Side-chain replacements in a minibinder against a YybH family protein

The chemical problem at this site on a YybH family protein from Pseudomonas veronii is one of fit. A helical stretch rich in glycine and alanine offers few side chains to grip, while the neighbouring loops and strands mix hydrophobic groups with polar ones. A binder must cover the former without stranding the latter away from water.

The target sequence is MPSTAPQLEQIKTTLQQIQDLWHQGKADDVVSHYASDAILTGEGIPVVVRGSEQLQQGLAGLLASAPDANFDIRIGRVLAEDVAETWITVSAQSSGLALRALLVWVRIGGAWQIKSESFSAGGSF

The starting binder, of 65 residues, is SPASFAFYDEEGDLQMSFNGKFPKNLDVEKAKKGPIEFEDDDYIYRAYYKEVNGYDVYIVTREKR

A model of the two together, with the target as the first chain:
């Protein structure tokens, strides 16, 4: 069987850690997996969310709305040694949340961090 | 199909909305005291309060009238 690229295996592990923190209600710990200059936008967000403070507020709101969210990688692509993208679904039964998201990851100091995120409604590709 | 919902900050300003349009402002003083209901021509909205990680979050759902 062909194996997944090492970067994508590492990112999958990181995303699982994020999901675990999410299920524990640890919004600030989730935000620590985003780059300090990360941006987030998507359908229904009036402005681009920038920086840790805005991200903390927004992700706390999303976590409050969907504490049981699960994240699944549907497509992963390595763009460079320390750069990758994942196309994920986010779903939560408690709220009926269903999102598709593009995450751009950068590896900084041996750790994969989310540099950019964009999402839209809908749970299928 | 995905649910329609939104959440608001402690000042009552819309932070994010999913699968539809929602009012730009929410009466957070009322919503903090307990769940509230309000409507426009098209929808019935229900708002409730949660605290997550020290942040006050106000969640609104809607259904068609």
């Amino acid at each position: 069987m062909p194996s997944t690229a090492p970067q994508l295996e590492q990112i999958k592990t990181t995303l699982q850690q994020i999901q675990d923190l999410w299920h524990q209600g640890k919004a600030d710990d989730v935000v620590s997996h985003y780059a300090s200059d990360a941006i987030l936008t998507g359908e229904g967000i009036p402005v681009v969310v920038r920086g840790s403070e805005q991200l903390q507020q927004g992700l706390a709101g999303l976590l409050a709305s969907a504490p049981d969210a699960n994240f699944d990688i549907r497509i992963g692509r390595v763009l460079a040694e320390d750069v990758a993208e994942t196309w994920i679904t986010v779903s939560a039964q408690s709220s009926g949340l269903a999102l598709r998201a593009l995450l751009v990851w950068v590896r900084i100091g041996g750790a994969w961090q989310i540099k950019s995120e964009s999402f839209s409604a809908g749970g299928s590709f | 199909s995905p649910a329609s919902f939104a959440f608001y900050d402690e000042e009552g300003d819309l932070q994010m909305s999913f699968n539809g349009k929602f009012p730009k402002n929410l009466d957070v003083e009322k919503a903090k005291k307990g769940p509230i209901e309000f409507e426009d021509d098209d929808y019935i909205y229900r708002a409730y309060y949660k605290e997550v990680n020290g942040y006050d979050v106000y969640i609104v759902t809607r259904e068609k009238r």

Each effect reported here rests on a predicted interface, so structures and outcomes alike are computed, not measured. Every step alters the parent, the best design so far. Replaced residues belong to the binder and their contact partners to the target. The first parent has no reliable placement on the target.

Step 1. Phe18 to Glu, in the second strand, underperforms in silico. An aromatic ring gives way to a charge, but neither design docks convincingly, so contacts cannot explain the loss.

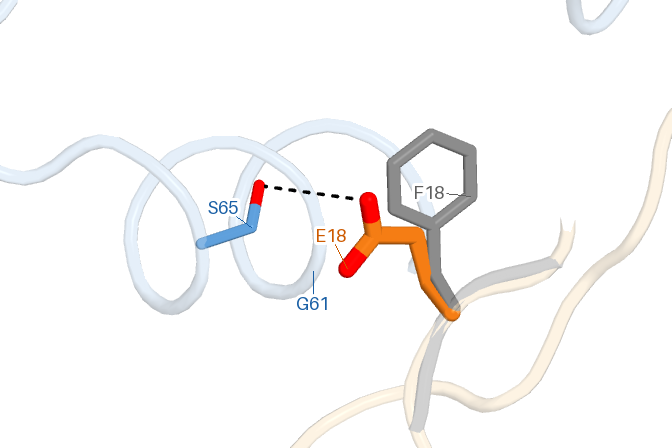
Phe18 to Glu with target Gly61 and Ser65, the old binder overlaid on the new pose (old side chain gray, new orange, target blue). Dashes in these pictures mark polar contacts in a single prediction; the text counts only contacts that most of the models share.

Step 2. Phe7 to Tyr in the first strand and Tyr55 to His in the fifth leave the modelled interface essentially level. A pose does emerge: Tyr7 lies against target Gly58, Gly61 and Leu62, hydrogen bonding to the Gly58 backbone, while His55 bonds to Asp28 and touches Gln56 and Ala60. These contacts bring no advantage, and the parent stays.

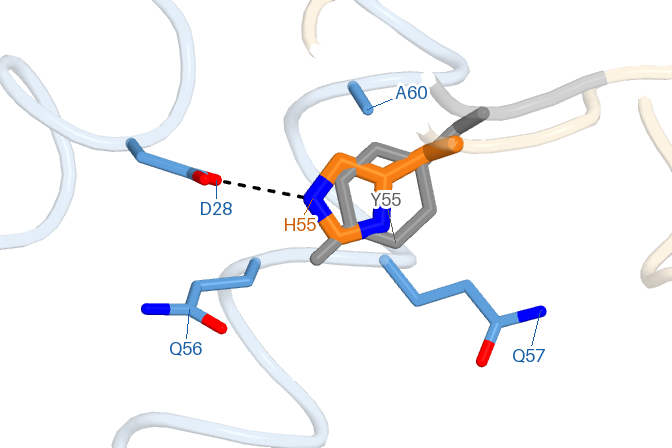
Tyr55 to His with target Asp28, Gln56, Gln57 and Ala60.

Step 3. For Phe7 to Leu with Asn53 to Phe, in a loop, the predicted effect is negative. Both new side chains are hydrophobic, but no dependable pose exists to show what they do.

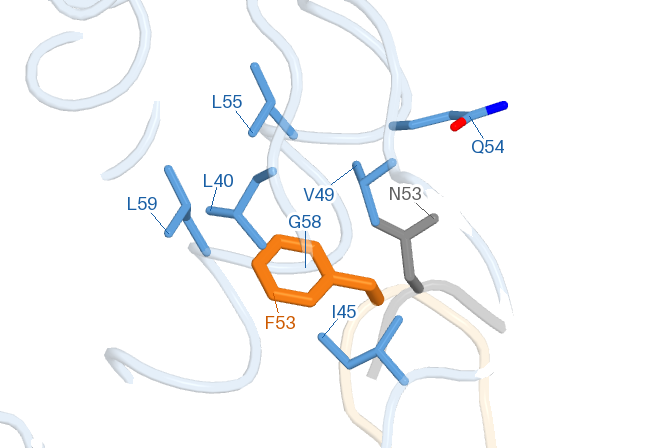
Asn53 to Phe with target Leu40, Ile45, Val49 and Leu55, the old binder overlaid on the new pose.

Step 4. Tyr55 to Phe and Val57 to Thr, both in the fifth strand, make no appreciable difference in silico. One hydroxyl is removed and another added, the placement remains uncertain, and neither replacement is kept.

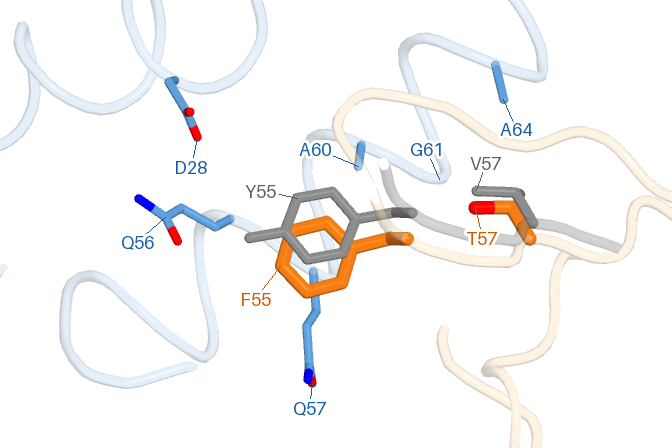
Tyr55 to Phe and Val57 to Thr with target Asp28, Gln56, Ala60 and Ala64.

Step 5. With Phe5 to Val in the first strand and Val57 to Glu, the modelled interface deteriorates. Both reduce hydrophobic surface, though without a settled pose the cause is unknown.

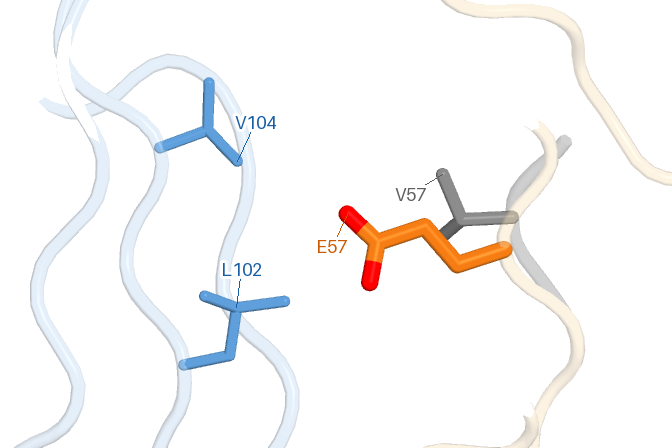
Val57 to Glu with target Leu102 and Val104, the old binder overlaid on the new pose.

Step 6. Asn19 to Trp, in the loop after the second strand, has a negative predicted effect. The large ring does not anchor this parent, and there are no trustworthy contacts to interpret.

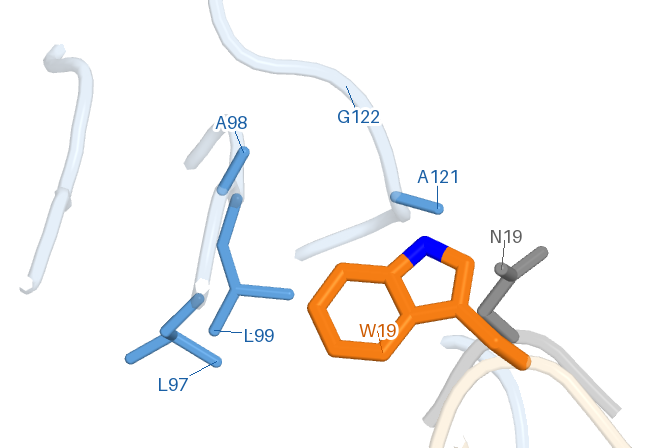
Asn19 to Trp with target Leu97, Ala98, Leu99 and Ala121.

Step 7. Phe7 to Met together with Asn53 to Tyr underperforms in silico. As in step 3, a ring moves from position 7 to position 53, and the docking stays unresolved.

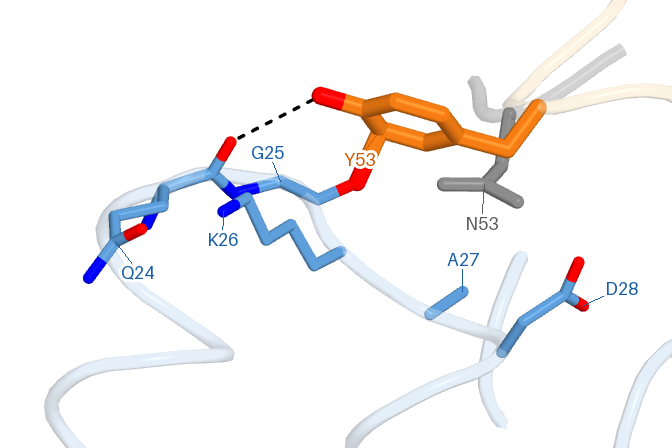
Asn53 to Tyr with target Gly25, Lys26, Ala27 and Asp28.

Step 8. When Phe18 to Ile accompanies Lys50 to Tyr in the fourth strand, the modelled interface deteriorates. Again no firm pose supplies a reason, and the starting design remains the parent.

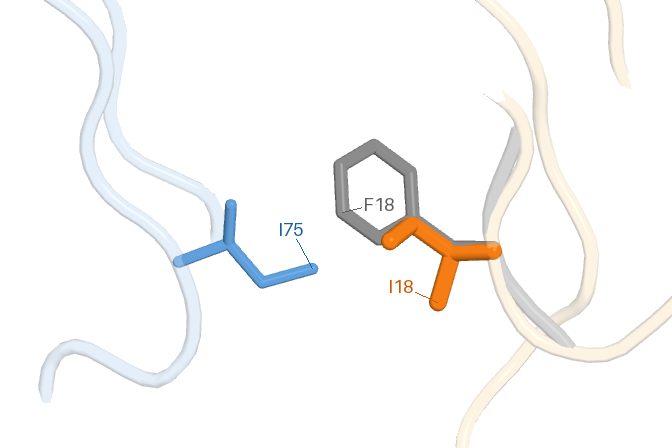
Phe18 to Ile with target Ile75, the old binder overlaid on the new pose.

Step 9. With Glu10 to Lys and Asn53 to Ser, both in loops, the modelled interface improves. The binder now settles, with Ser53 hydrogen bonding to the backbone of target Gly25 and Ala27. A small polar residue plausibly approaches this backbone more easily than the rings tried earlier. Lys10 has no consistent partner, but its charge reversal may also contribute. Both replacements pass into the new parent.

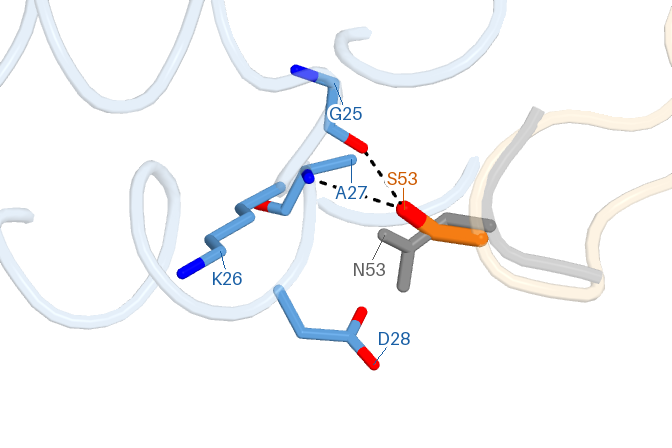
Asn53 to Ser with target Gly25, Lys26, Ala27 and Asp28.

Step 10. Asn19 to Tyr outperforms the parent in silico. Asparagine had no lasting contact, whereas tyrosine rests on target Leu97 and Ala121 and hydrogen bonds to the Ala98 backbone. Binder Pro2 also gains Gly96, and Leu14 gains Pro46. Tyrosine seems suited to a strand offering both hydrophobic side chains and accessible backbone, and it is retained. Tryptophan was tried in an undocked parent, which limits comparison.

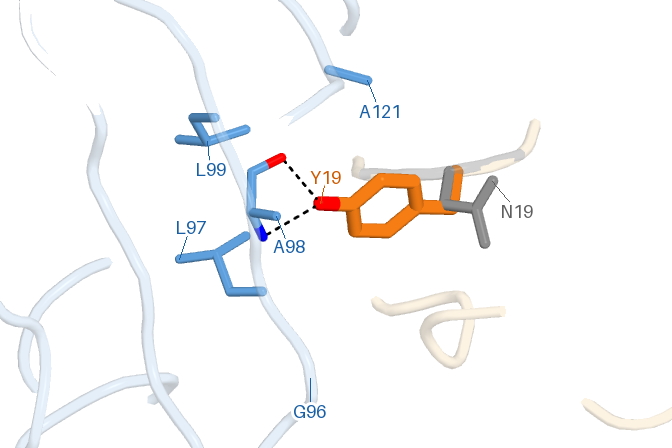
Asn19 to Tyr with target Leu97, Ala98 and Ala121.

Step 11. The predicted effect of Phe7 to Trp is strongly negative. Phenylalanine lay against target Gly58, Gly61 and Leu62; with tryptophan, the whole pose becomes unreliable. Glycines let a ring sit close to the helix, probably leaving little room for a larger one.

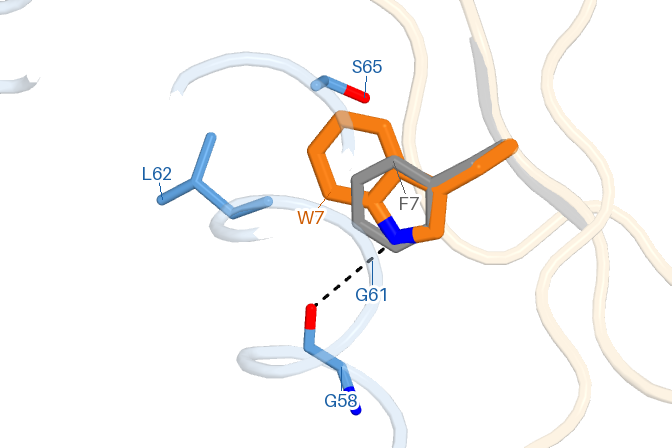
Phe7 to Trp with target Gly58, Gly61, Leu62 and Ser65.

Step 12. With Phe7 to Tyr and Ser17 to Asp, in the second strand, the modelled interface deteriorates sharply. Ser17 held the backbone of target Gly44 through both its main chain and its hydroxyl, and now no secure pose remains. Aspartate cannot normally donate a hydrogen bond as serine does. Tyr7 was tolerated in step 2, which casts suspicion on Asp17, although that parent differed.

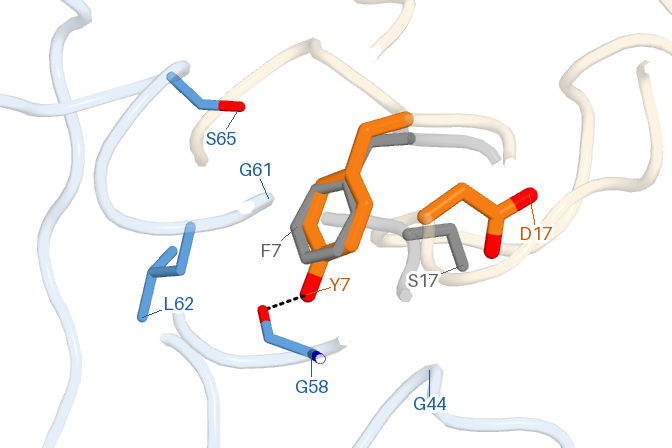
Phe7 to Tyr and Ser17 to Asp with target Gly44, Gly58, Gly61 and Leu62.

Step 13. Ser17 to Phe with Lys50 to Arg underperforms in silico. Phe17 keeps the main-chain bond to target Gly44 but trades the hydroxyl bond for packing. Arg50 only grazes Ala64, whose backbone lysine had bonded, and binder Leu14 leaves Pro46. Any of these losses could matter.

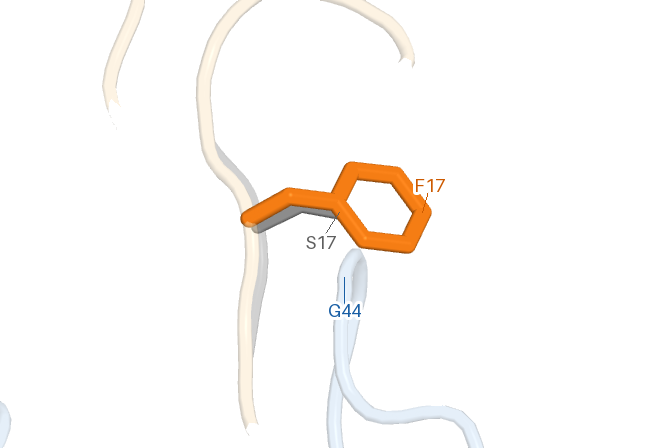
Ser17 to Phe with target Gly44.

Step 14. Gln15 to Leu and Ser17 to Ala, both in the second strand, have a large negative predicted effect. Leu15 adds target Gln54 to the existing Gln57 contact, while Ala17 retains only the main-chain bond to Gly44. Binder Lys10 gains a salt bridge to Glu53 and Tyr55 shifts from Gln57 to Asp28, but Lys50 and Val57 lose Ala64. The binder appears to loosen along the helix, and neither replacement can be singled out.

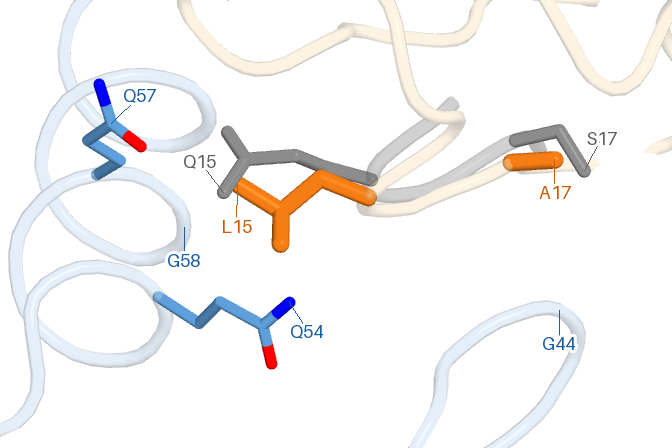
Gln15 to Leu and Ser17 to Ala with target Gly44, Gln54 and Gln57.

Step 15. For Phe5 to Trp with Gln15 to Met, the predicted effect is positive. Trp5 keeps the packing on target Ser65 and Leu97, reaches Ser95, and adds a hydrogen bond to Ser65 that phenylalanine cannot form. Met15 extends from Gln57 to Val49 and Gly58, perhaps because its flexible, nonpolar chain follows the surface. Binder Tyr55 loses Gln57. The pair is carried forward and shares the credit.

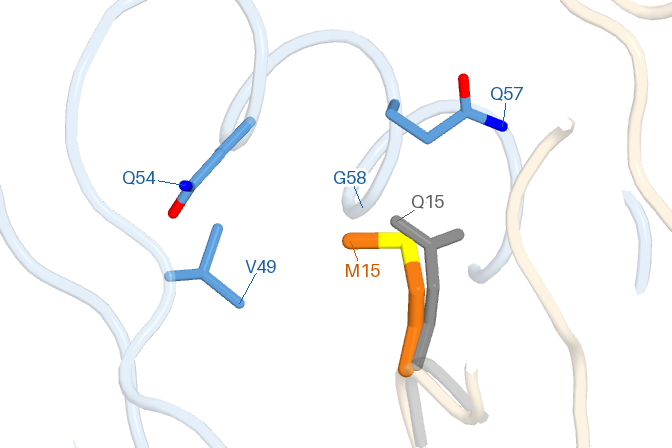
Gln15 to Met with target Val49, Gln54, Gln57 and Gly58.

Step 16. After Ser17 to Glu and Tyr19 to Arg, the modelled interface deteriorates. Glu17 lacks the hydroxyl bond to target Gly44, and Arg19 gives up Leu97 and Ala98 without finding a stable partner. Binder Pro2, Trp5 and Phe7 also shed contacts, though Lys50 gains packing on Ala64. Charges seem poorly matched to these uncharged patches.

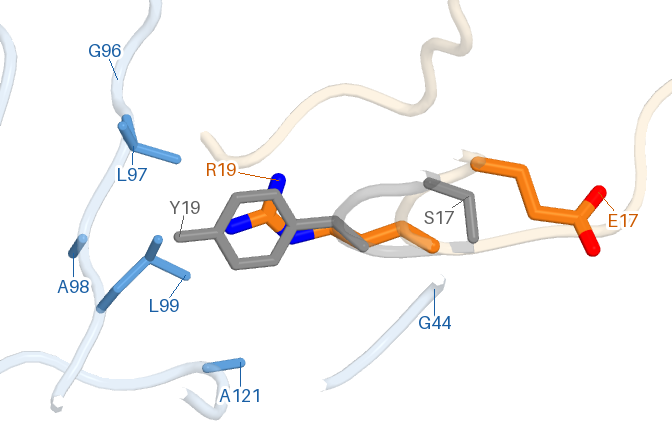
Tyr19 to Arg and Ser17 to Glu with target Gly44, Leu97 and Ala98.

Step 17. Ala3 to Ile in the N-terminal loop, with Ala31 to Val in the helix, outperforms the parent in silico. Alanine only brushed target Ser95, whereas Ile3 packs against it and forms a main-chain hydrogen bond, possibly because a branched residue favors an extended backbone. Binder Ser53 gains packing on Ala27, and Val52 loses Ala60. Position 31 makes no regular contact before or after, though an indirect contribution is possible. Both replacements are kept.

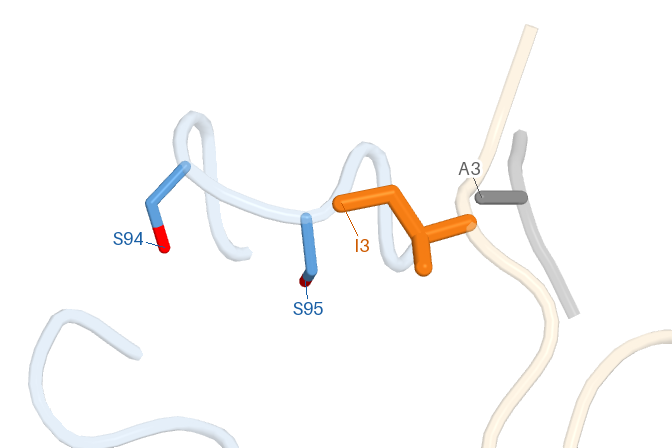
Ala3 to Ile with target Ser94 and Ser95.

Step 18. Phe18 to Leu and Tyr55 to Gln leave the modelled interface about unchanged. Position 18 exchanges target Leu62, Leu97 and Phe119 for Glu43. Position 55 loses its bonds to Asp28 and Gln56 but packs along Gln56, Gln57 and Ala60. Binder Ser17 also loses its hydroxyl bond. New contacts, including binder Met16 with Phe119 and Ser53 with the Asp28 backbone, may compensate. The parent stands.

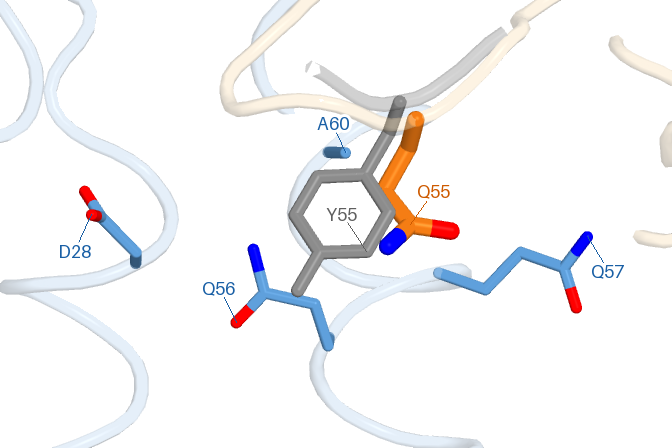
Tyr55 to Gln with target Asp28, Gln56, Gln57 and Ala60.

The best design is that of step 17, which has a confidently predicted interface and far outperforms the start in silico. Its sequence is SPISWAFYDKEGDLMMSFYGKFPKNLDVEKVKKGPIEFEDDDYIYRAYYKEVSGYDVYIVTREKR

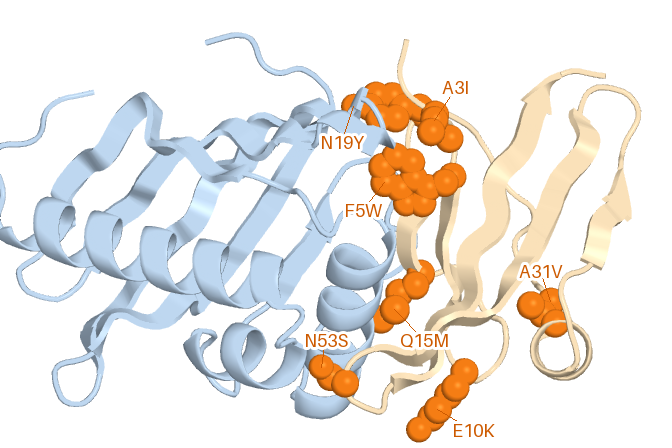
The final complex, with the target pale blue, the binder pale orange and side chains differing from the start as orange spheres.

The predictions favor close hydrophobic cover of the target helix from Gly58 to Ser65, supplied by binder Phe7, Met15, Met16, Val57 and Ile59. Toward target Ser95 to Ala98, they favor Ile3 and rings that also hydrogen bond, Trp5 and Tyr19. Polar residues secure the margins: binder Ser17 at Gly44, Ser53 at Gly25 and Ala27, Lys50 at Ala64, and Lys10 at Glu53. Binder positions 18 and 55 tolerate some variation.

The clearest thing to avoid is tryptophan at binder position 7. Designs with charges at 17 or 19, or rings at 53, also fare worse, as does every design replacing Ser17. Those replacements all came in pairs, however, and the serine's hydroxyl bond is lost in step 18 without a net predicted cost.